# Interface substitutions in a nanobody against Thermanaerovibrio acylphosphatase

The target was an acylphosphatase from Thermanaerovibrio. Its binding site combined a helical surface rich in charged residues with neighbouring β-strands.

Target sequence: MTLSCGDEKVALRVLVRGRVQGVGFRHFVHMKAAELGLSGFVRNVGEDQVEALLVGPRSAVEAAVEATSRGPRWSRVDQLSTQPVPLEACEDGPFRVLTSI

Starting nanobody (VHH): QVQLQESGGGLVQAGGSLRLSCAASGQTFSLKTMGWFRQAPGKEREFVALIDFDRGTRYYADSVQGRFTISRDNAETTVYLQMNSLKPEDTAVYYCAAARRRVRFYSDEMDYWGQGTQVTVSS

Co-folded model of the target and the binder:
């Protein structure tokens, strides 16, 4: 909390492809994000992707990405990519599960 | 300490391929993560790809996903970046980077850096 200069607030968009729908993946990401105090969202995209926006302290965002790369039991993450997002484009508030697109 | 040596950069036509290598030497047993960042003229250094040595998980910037593949030599501390379907916007100096801590995506979190190798993609 007060220990690191490198724990600035960041926003990172994460796209995951694989066996990630129908296996509790969005709930898993939501639980991890809430546990880590992150804002943002998670949603299904198409038939085999999950998109998440992770907003918060850099260390917490990185921990959430690592957890997302493992996923819940019965999932298989085949690809994971990241993209930085300007904080100005992000809203504060609780982490949300959004409708599929 | 750890020294990182890149090789494999050069000039290539759009649509072509290159393979970068990074050999680590010294106290390599301490490394937990290795990967690649790049810096185009007038831009900040950005994350490209990394591999976590603990679980072997591979991470990519969205802009290179599907085109670049990071891999690791089983017997040595060498990582590779296979770059396919290259585009002019991939033109940059590519830096090998390594860290003694778990997965890190930001340049100021890396402990060791190579000297950089130029990749130029002509249209």
């Amino acid at each position: 909390m007060t220990l690191s200069c490198g724990d600035e607030k960041v926003a990172l968009r994460v796209l995951v492809r694989g066996r990630v729908q129908g296996v509790g993946f969005r709930h898993f990401v939501h639980m991890k994000a809430a546990e880590l105090g992150l804002s943002g969202f998670v949603r299904n995209v198409g038939e085999d992707q999950v998109e998440a926006l992770l907003v918060g302290p850099r260390s917490a965002v990185e921990a959430a990405v690592e957890a997302t790369s493992r996923g819940p039991r019965w999932s298989r993450v085949d690809q994971l990519s990241t993209q930085p997002v300007p904080l100005e484009a992000c809203e504060d508030g609780p982490f949300r599960v959004l409708t599929s697109i | 300490q750890v020294q990182l040596q890149e090789s494999g950069g050069g000039l290539v036509q759009a649509g072509g391929s290159l393979r970068l290598s990074c050999a680590a030497s010294g106290q390599t047993f301490s490394l937990k993560t290795m990967g690649w960042f790049r810096q185009a003229p007038g831009k900040e250094r950005e994350f490209v790809a990394l591999i976590d040595f603990d679980r072997g998980t591979r991470y990519y910037a969205d802009s290179v996903q599907g085109r670049f593949t990071i891999s690791r030599d089983n017997a040595e501390t060498t990582v590779y970046l296979q770059m396919n379907s290259l585009k002019p916007e991939d033109t940059a100096v590519y830096y090998c980077a390594a860290a003694r801590r778990r997965v890190r995506f930001y340049s100021d979190e890396m402990d060791y850096w190579g000297q950089g190798t130029q990749v130029t993609v002509s249209s």

All structures and outcomes here were computed from models of the interface, not measured. Numbering is sequential along each chain and follows no antibody scheme.

In the starting model, binder Y60 and D62 made backbone hydrogen bonds to the target strand carrying L80 and T82. CDR2 lay against target V65, S69, R70 and L80, while CDR3 reached target V10, R58, E62, V65 and E66. Each step was made from, and compared with, the best design so far, called the parent. Substitutions came in groups, so no individual effect was isolated.

## CDR2 and CDR3 at the charged helical surface

In step 1, T33S/R58T/D108S greatly reduced predicted binding relative to the parent. Binder D108 had formed a salt bridge with target R58, whereas serine offered only a hydrogen bond. Binder T58 gained a backbone hydrogen bond with target L80, and position 33 made no steady contact in either form. Elsewhere, packing on target Q79 and Q83 appeared, but binder D62 lost its hydrogen bond to target S81 and binder F105 its packing on target E62. The losses, including the charge pair, may have outweighed the gains.

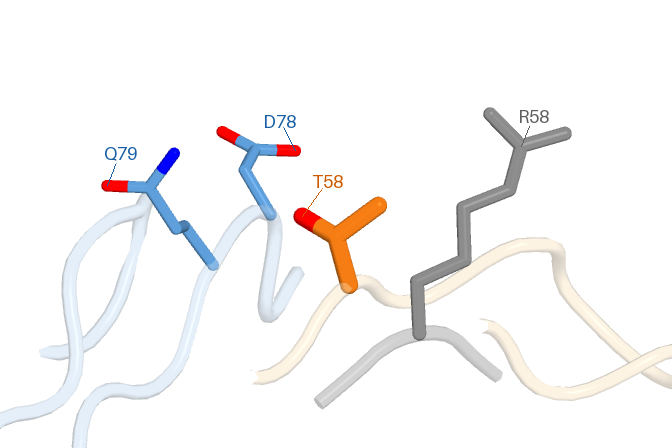
Binder R58T near target D78 and Q79, with the old side chain gray, the new one orange and target residues blue. In every panel, a dashed line is a polar contact in that particular model; the description keeps to bonds found in a majority of the models.

With R55W/V103I/Y106M, the nanobody was predicted to bind far more loosely. Binder R55 had rested against target R70 despite their like charges, V103 had grazed target E62, and Y106 had covered target V10, R58 and E62. The variant could not be placed reliably, so its contacts were unknown. Losing the broad tyrosine ring may have cost more than any relief of repulsion returned.

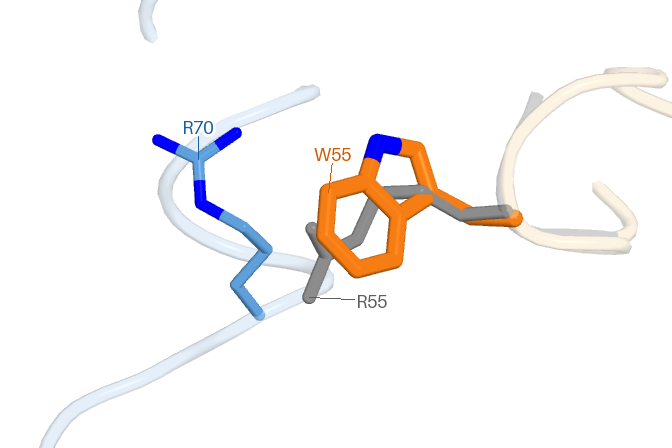
Binder R55W beside target R70, overlaid on the parent's pose.

L31I/R58T/E109R made modelled binding much worse. Binder L31 had no steady contact and binder R58 only brushed target L80, but E109 lay against target R58, close to target E62. Arginine at 109 could have exchanged repulsion from the glutamate for repulsion from the arginine, although no dependable pose emerged to show this.

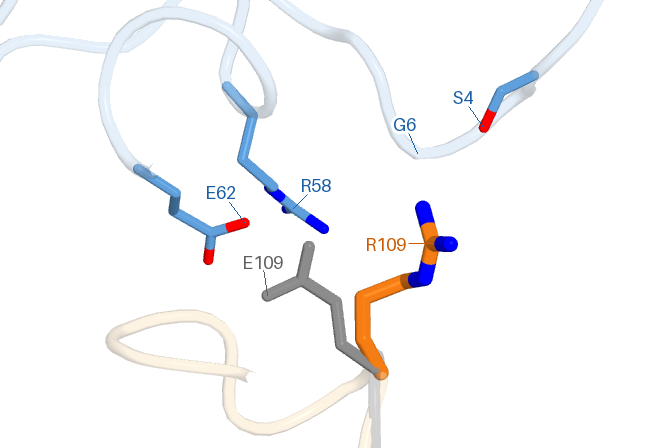
Binder E109R near target R58 and E62, overlaid on the parent's pose.

## Binder Y59 and the CDR3 aromatic residues

The predicted outcome of Y59W/V103N/R104H was a large loss of binding. Binder Y59 had packed against target V65, S69 and L80 and hydrogen-bonded to S69, while binder V103 and R104 scarcely reached target E62. The new placement was uncertain. Tryptophan is bulkier and lacks the hydroxyl, so it may have fitted the tyrosine's site poorly.

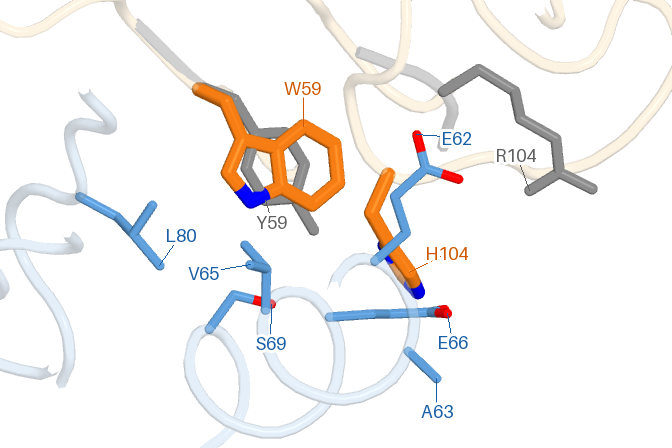
Binder Y59W/R104H near target E62, V65, S69 and L80, overlaid on the parent's pose.

Relative to the parent, Y59N/R104L/E109R sharply reduced computed binding. No reliable complex was obtained. Asparagine can hydrogen-bond but offers little of the surface that binder Y59 laid against target V65 and L80. The variant also reversed the charge beside target R58 and replaced the marginal binder R104 with a nonpolar residue.

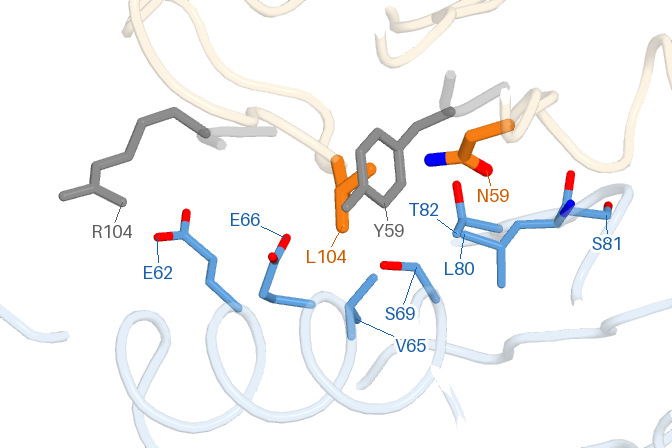
Binder Y59N/R104L with target E62, V65, S69 and L80.

For R55D/Y59H/Y106W, the prediction was much looser binding. Aspartate at binder position 55 might have complemented target R70, but the tyrosines facing target S69 and V10 were replaced at the same time, by a smaller and a larger ring respectively. Without a trustworthy pose, the new charge pairing could not be assessed.

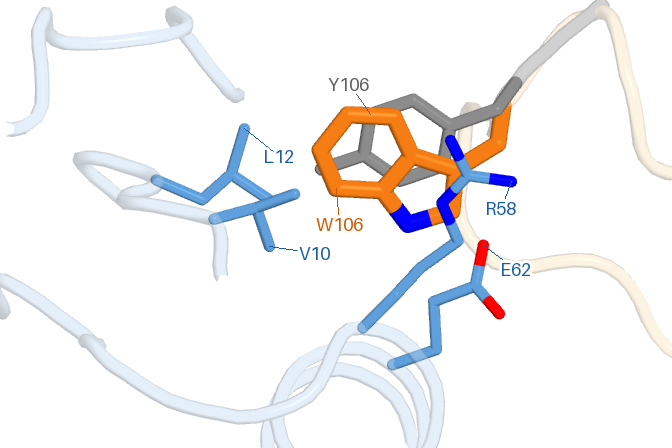
Binder Y106W near target V10, L12, R58 and E62, overlaid on the parent's pose.

R55P/Y106M/D108Y made the nanobody a far poorer predicted binder. Its position on the target was unresolved. The substitutions removed both the ring and the carboxylate with which binder Y106 and D108 had met target R58. Proline also replaced the side chain lying on target R70 and may have constrained CDR2.

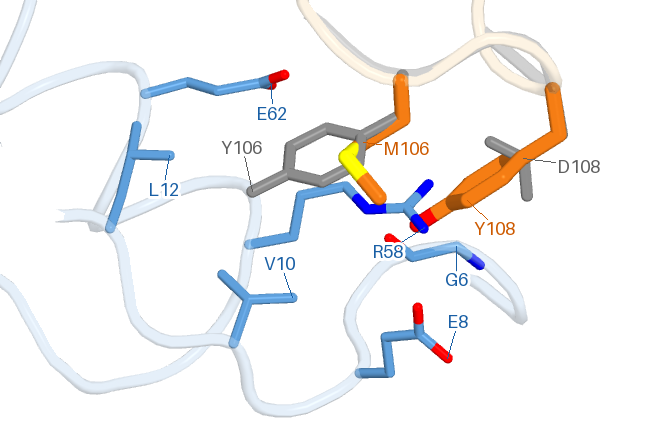
Binder Y106M/D108Y near target V10, R58 and E62, overlaid on the parent's pose.

The result of T57Q/V103R/F105V was a steep loss in modelled binding. Binder T57 and V103 had made only glancing contacts, whereas F105 had packed on target E62 and V65 and made a backbone hydrogen bond to E62. Short, β-branched valine may have failed to reach that surface, but the model was too uncertain to tell.

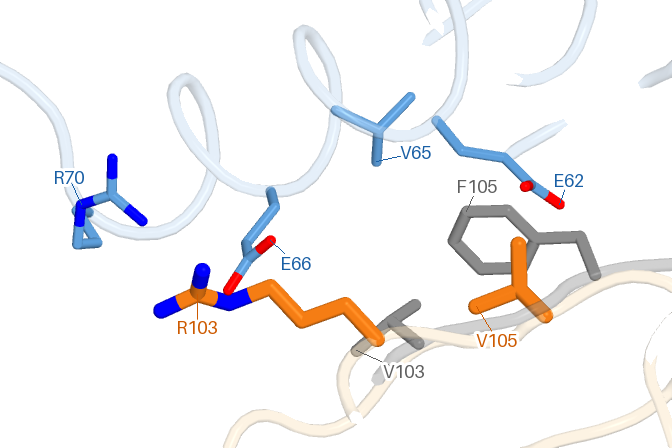
Binder F105V/V103R near target E62, V65, E66 and R70, overlaid on the parent's pose.

Y59H/D108R/E109D greatly lowered predicted binding. The complex was poorly defined. Arginine at binder position 108 would put a like charge where the salt bridge to target R58 had been, while the smaller residues at 59 and 109 could have loosened packing on target L80 and R58.

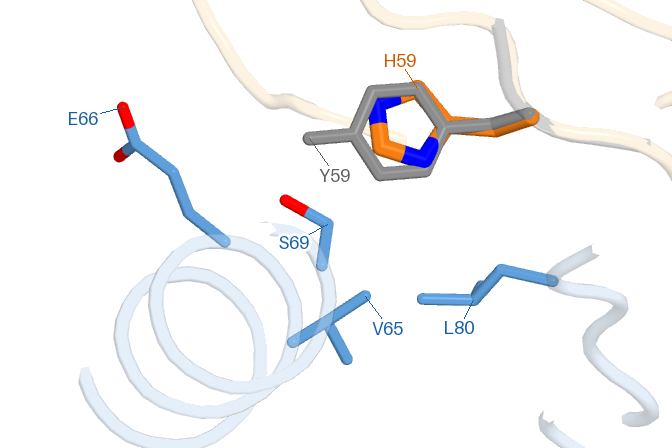
Binder Y59H near target V65, S69 and L80, overlaid on the parent's pose.

With Y59R/R102I/E109D, binding was expected to be far looser. Isoleucine could not preserve the salt bridge from binder R102 to target E66, and aspartate shortened the side chain resting on target R58. Arginine at binder position 59 would also bring charge toward nonpolar target V65 and L80. No credible pose was available to check these inferences.

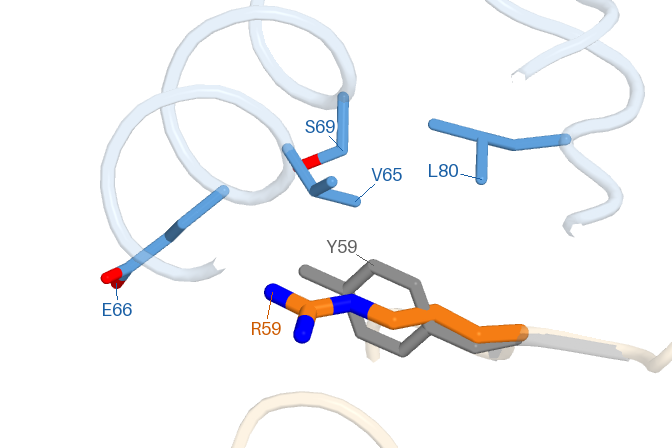
Binder Y59R near target V65, E66, S69 and L80, overlaid on the parent's pose.

R58I/Y59F/Y106H made computed binding much worse. Binder R58 had hardly met target L80, but phenylalanine removed the hydroxyl with which Y59 presumably bonded to target S69, and histidine shrank the ring over target V10, R58 and E62. The pose was unreliable, suggesting that keeping both positions aromatic was not sufficient.

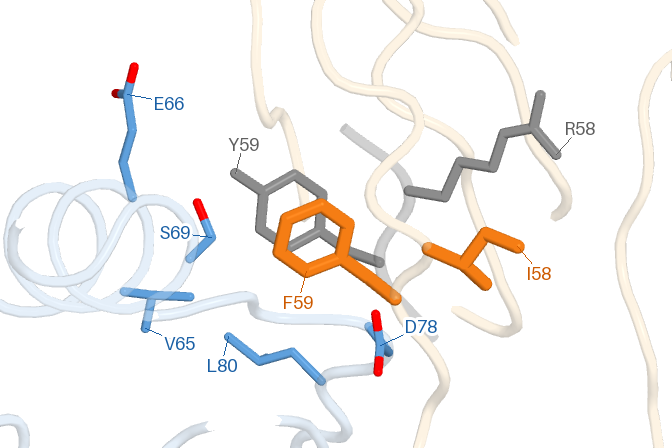
Binder Y59F/R58I with target V65, S69, D78 and L80.

## Around target V65, E66 and S69

The predicted outcome of T57I/A99N/F105L was a gain in binding, and this variant replaced the starting design as parent. Binder I57 packed on target S69, which threonine had only skimmed. L105 kept the backbone hydrogen bond to target E62 and the packing on target V65, but no longer packed on E62. Binder position 99 still had no steady contact.

Elsewhere, binder R58 gained a backbone hydrogen bond with target L80, and binder D62 and R102 packed on target Q83 and E66, respectively. Binder Y59 lost its packing on target V65, Y106 its packing on target V10, and D62 its hydrogen bond to target S81. The new aliphatic residues may have let the nanobody settle into a better overall fit.

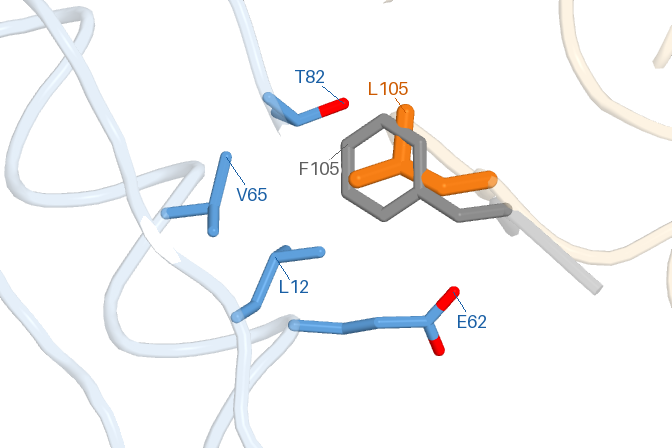
Binder F105L with target L12, E62, V65 and T82.

Relative to this parent, R102N/V103N/D108E greatly reduced predicted binding. Asparagine lacks the charge and reach with which binder R102 had engaged target E66, a residue V103 only brushed. Glutamate at binder position 108 kept the charge needed by target R58 but lengthened the side chain. The resulting contacts could not be determined.

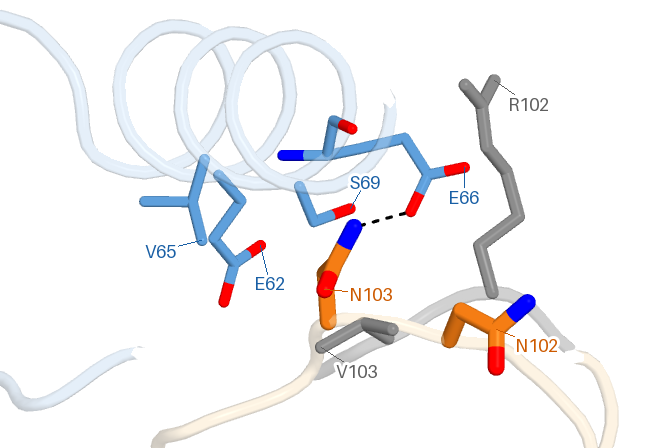
Binder V103N/R102N with target E62, V65, E66 and S69.

For R58I/Y59H/R104Y, the model indicated far looser binding. It gave no dependable placement. Binder R58 had bonded to target L80 through its backbone, which isoleucine could in principle retain, and binder R104 was peripheral. Disturbance of the contacts between binder Y59 and target S69 and L80 was therefore a plausible contributor.

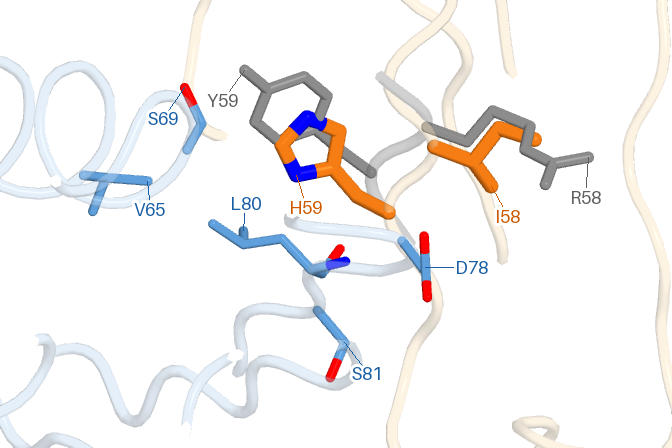
Binder Y59H/R58I with target S69, D78 and L80.

R55Y/R102N/Y106D left the nanobody with much worse predicted binding. It replaced the arginines contacting target R70 and E66, and exchanged the ring lying on target R58 and E62 for a short acid. Lost packing and repulsion from target E62 were possible causes, though the pose was uncertain.

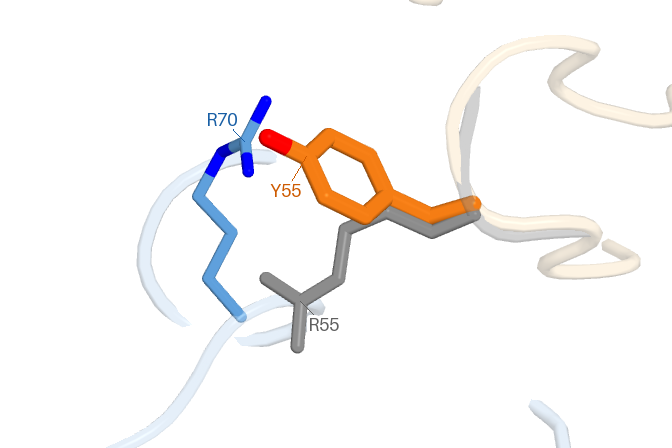
Binder R55Y beside target R70, overlaid on the parent's pose.

## Around target R58 and E62

The computed result of I57Y/L105K/E109Q was a large loss of binding. No reliable complex emerged. Tyrosine may have crowded target S69, and lysine would place a charge against nonpolar target V65. Glutamine removed the like charge near target E62, but also the salt bridge that binder E109 made with target R58 in this parent.

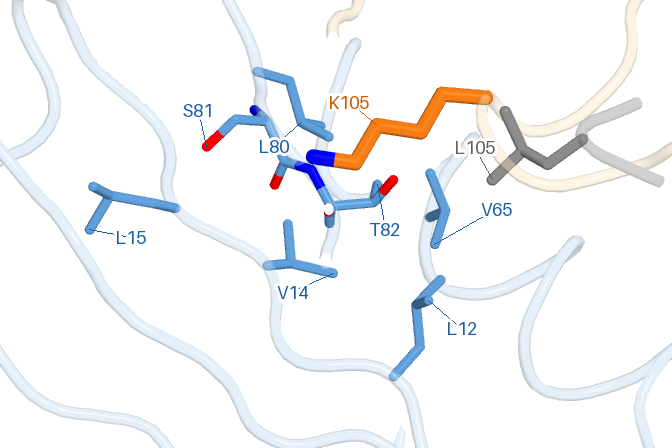
Binder L105K near target L12, V65, L80 and T82, overlaid on the parent's pose.

I57T/R58T/E109R sharply reduced modelled binding. The variant gave up the isoleucine packed on target S69, altered the residue whose backbone paired with target L80, and turned a salt-bridge partner of target R58 into a like charge. Repulsion was again plausible, but the new geometry was unresolved.

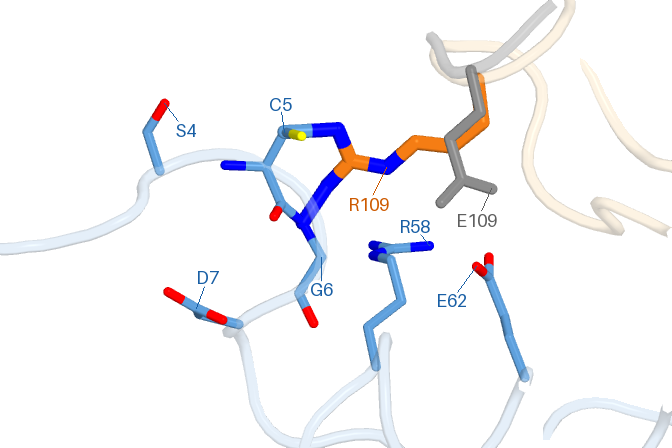
Binder E109R with target S4, D7, R58 and E62.

With F53L/S107A/E109S, the nanobody was predicted to bind more tightly, and the substitutions were kept. Binder S109 hydrogen-bonded to target R58 in place of the salt bridge, leaving no like charge beside target E62. Binder positions 53 and 107 made no steady contact before or after. Binder R58 gained a backbone hydrogen bond with target D78, while binder Y60 and V103 packed on target Q79 and E66, respectively. A small neutral side chain may suit the space between opposite charges. Neutral glutamine had fared badly alongside other substitutions, however, and indirect effects of F53L or S107A remained possible.

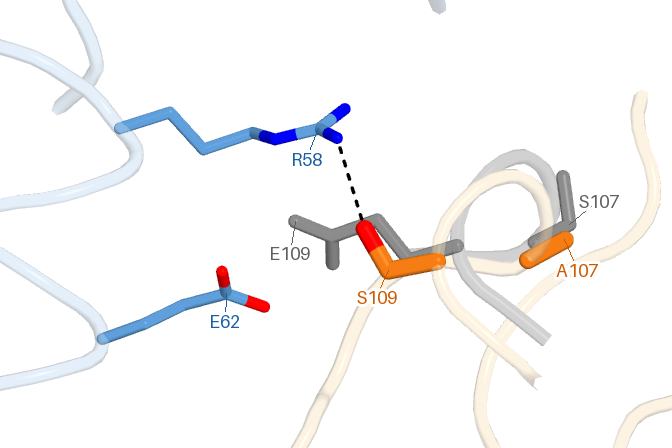
Binder E109S/S107A with target R58 and E62.

## The interface as a whole

The best design carried F53L/T57I/A99N/F105L/S107A/E109S. It was predicted to bind far better than the starting nanobody, and its interface was modelled with confidence.

Final sequence: QVQLQESGGGLVQAGGSLRLSCAASGQTFSLKTMGWFRQAPGKEREFVALIDLDRGIRYYADSVQGRFTISRDNAETTVYLQMNSLKPEDTAVYYCAANRRRVRLYADSMDYWGQGTQVTVSS

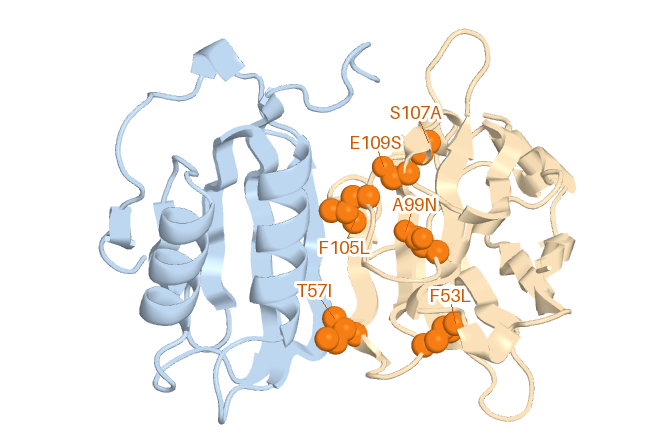
The final complex, with the target pale blue, the binder pale orange and side chains that differ from the start as orange spheres.

The predictions favored a binder that engaged both strand and helix. Along the strand, binder R58, Y60 and D62 made backbone hydrogen bonds across target D78, L80 and T82, so main-chain geometry appeared to matter there. On the helix, the favored combination placed aliphatic I57 and L105 on target S69 and V65, and a hydrogen-bonding tyrosine at 59 against target S69 and L80. Binder R102 and V103 supplied packing on target E66. Around target R58 and E62, the preferred binder residues were tyrosine at 106, a salt-bridging aspartate at 108 and a small, neutral hydrogen-bonding residue at 109.

The predictions disfavored every combination that replaced binder R55, Y59, R102, Y106 or D108, put arginine at 108 or 109, or put valine or lysine at 105. These preferences were inferred from grouped substitutions, most of which gave no reliable pose, and remain expectations for binding.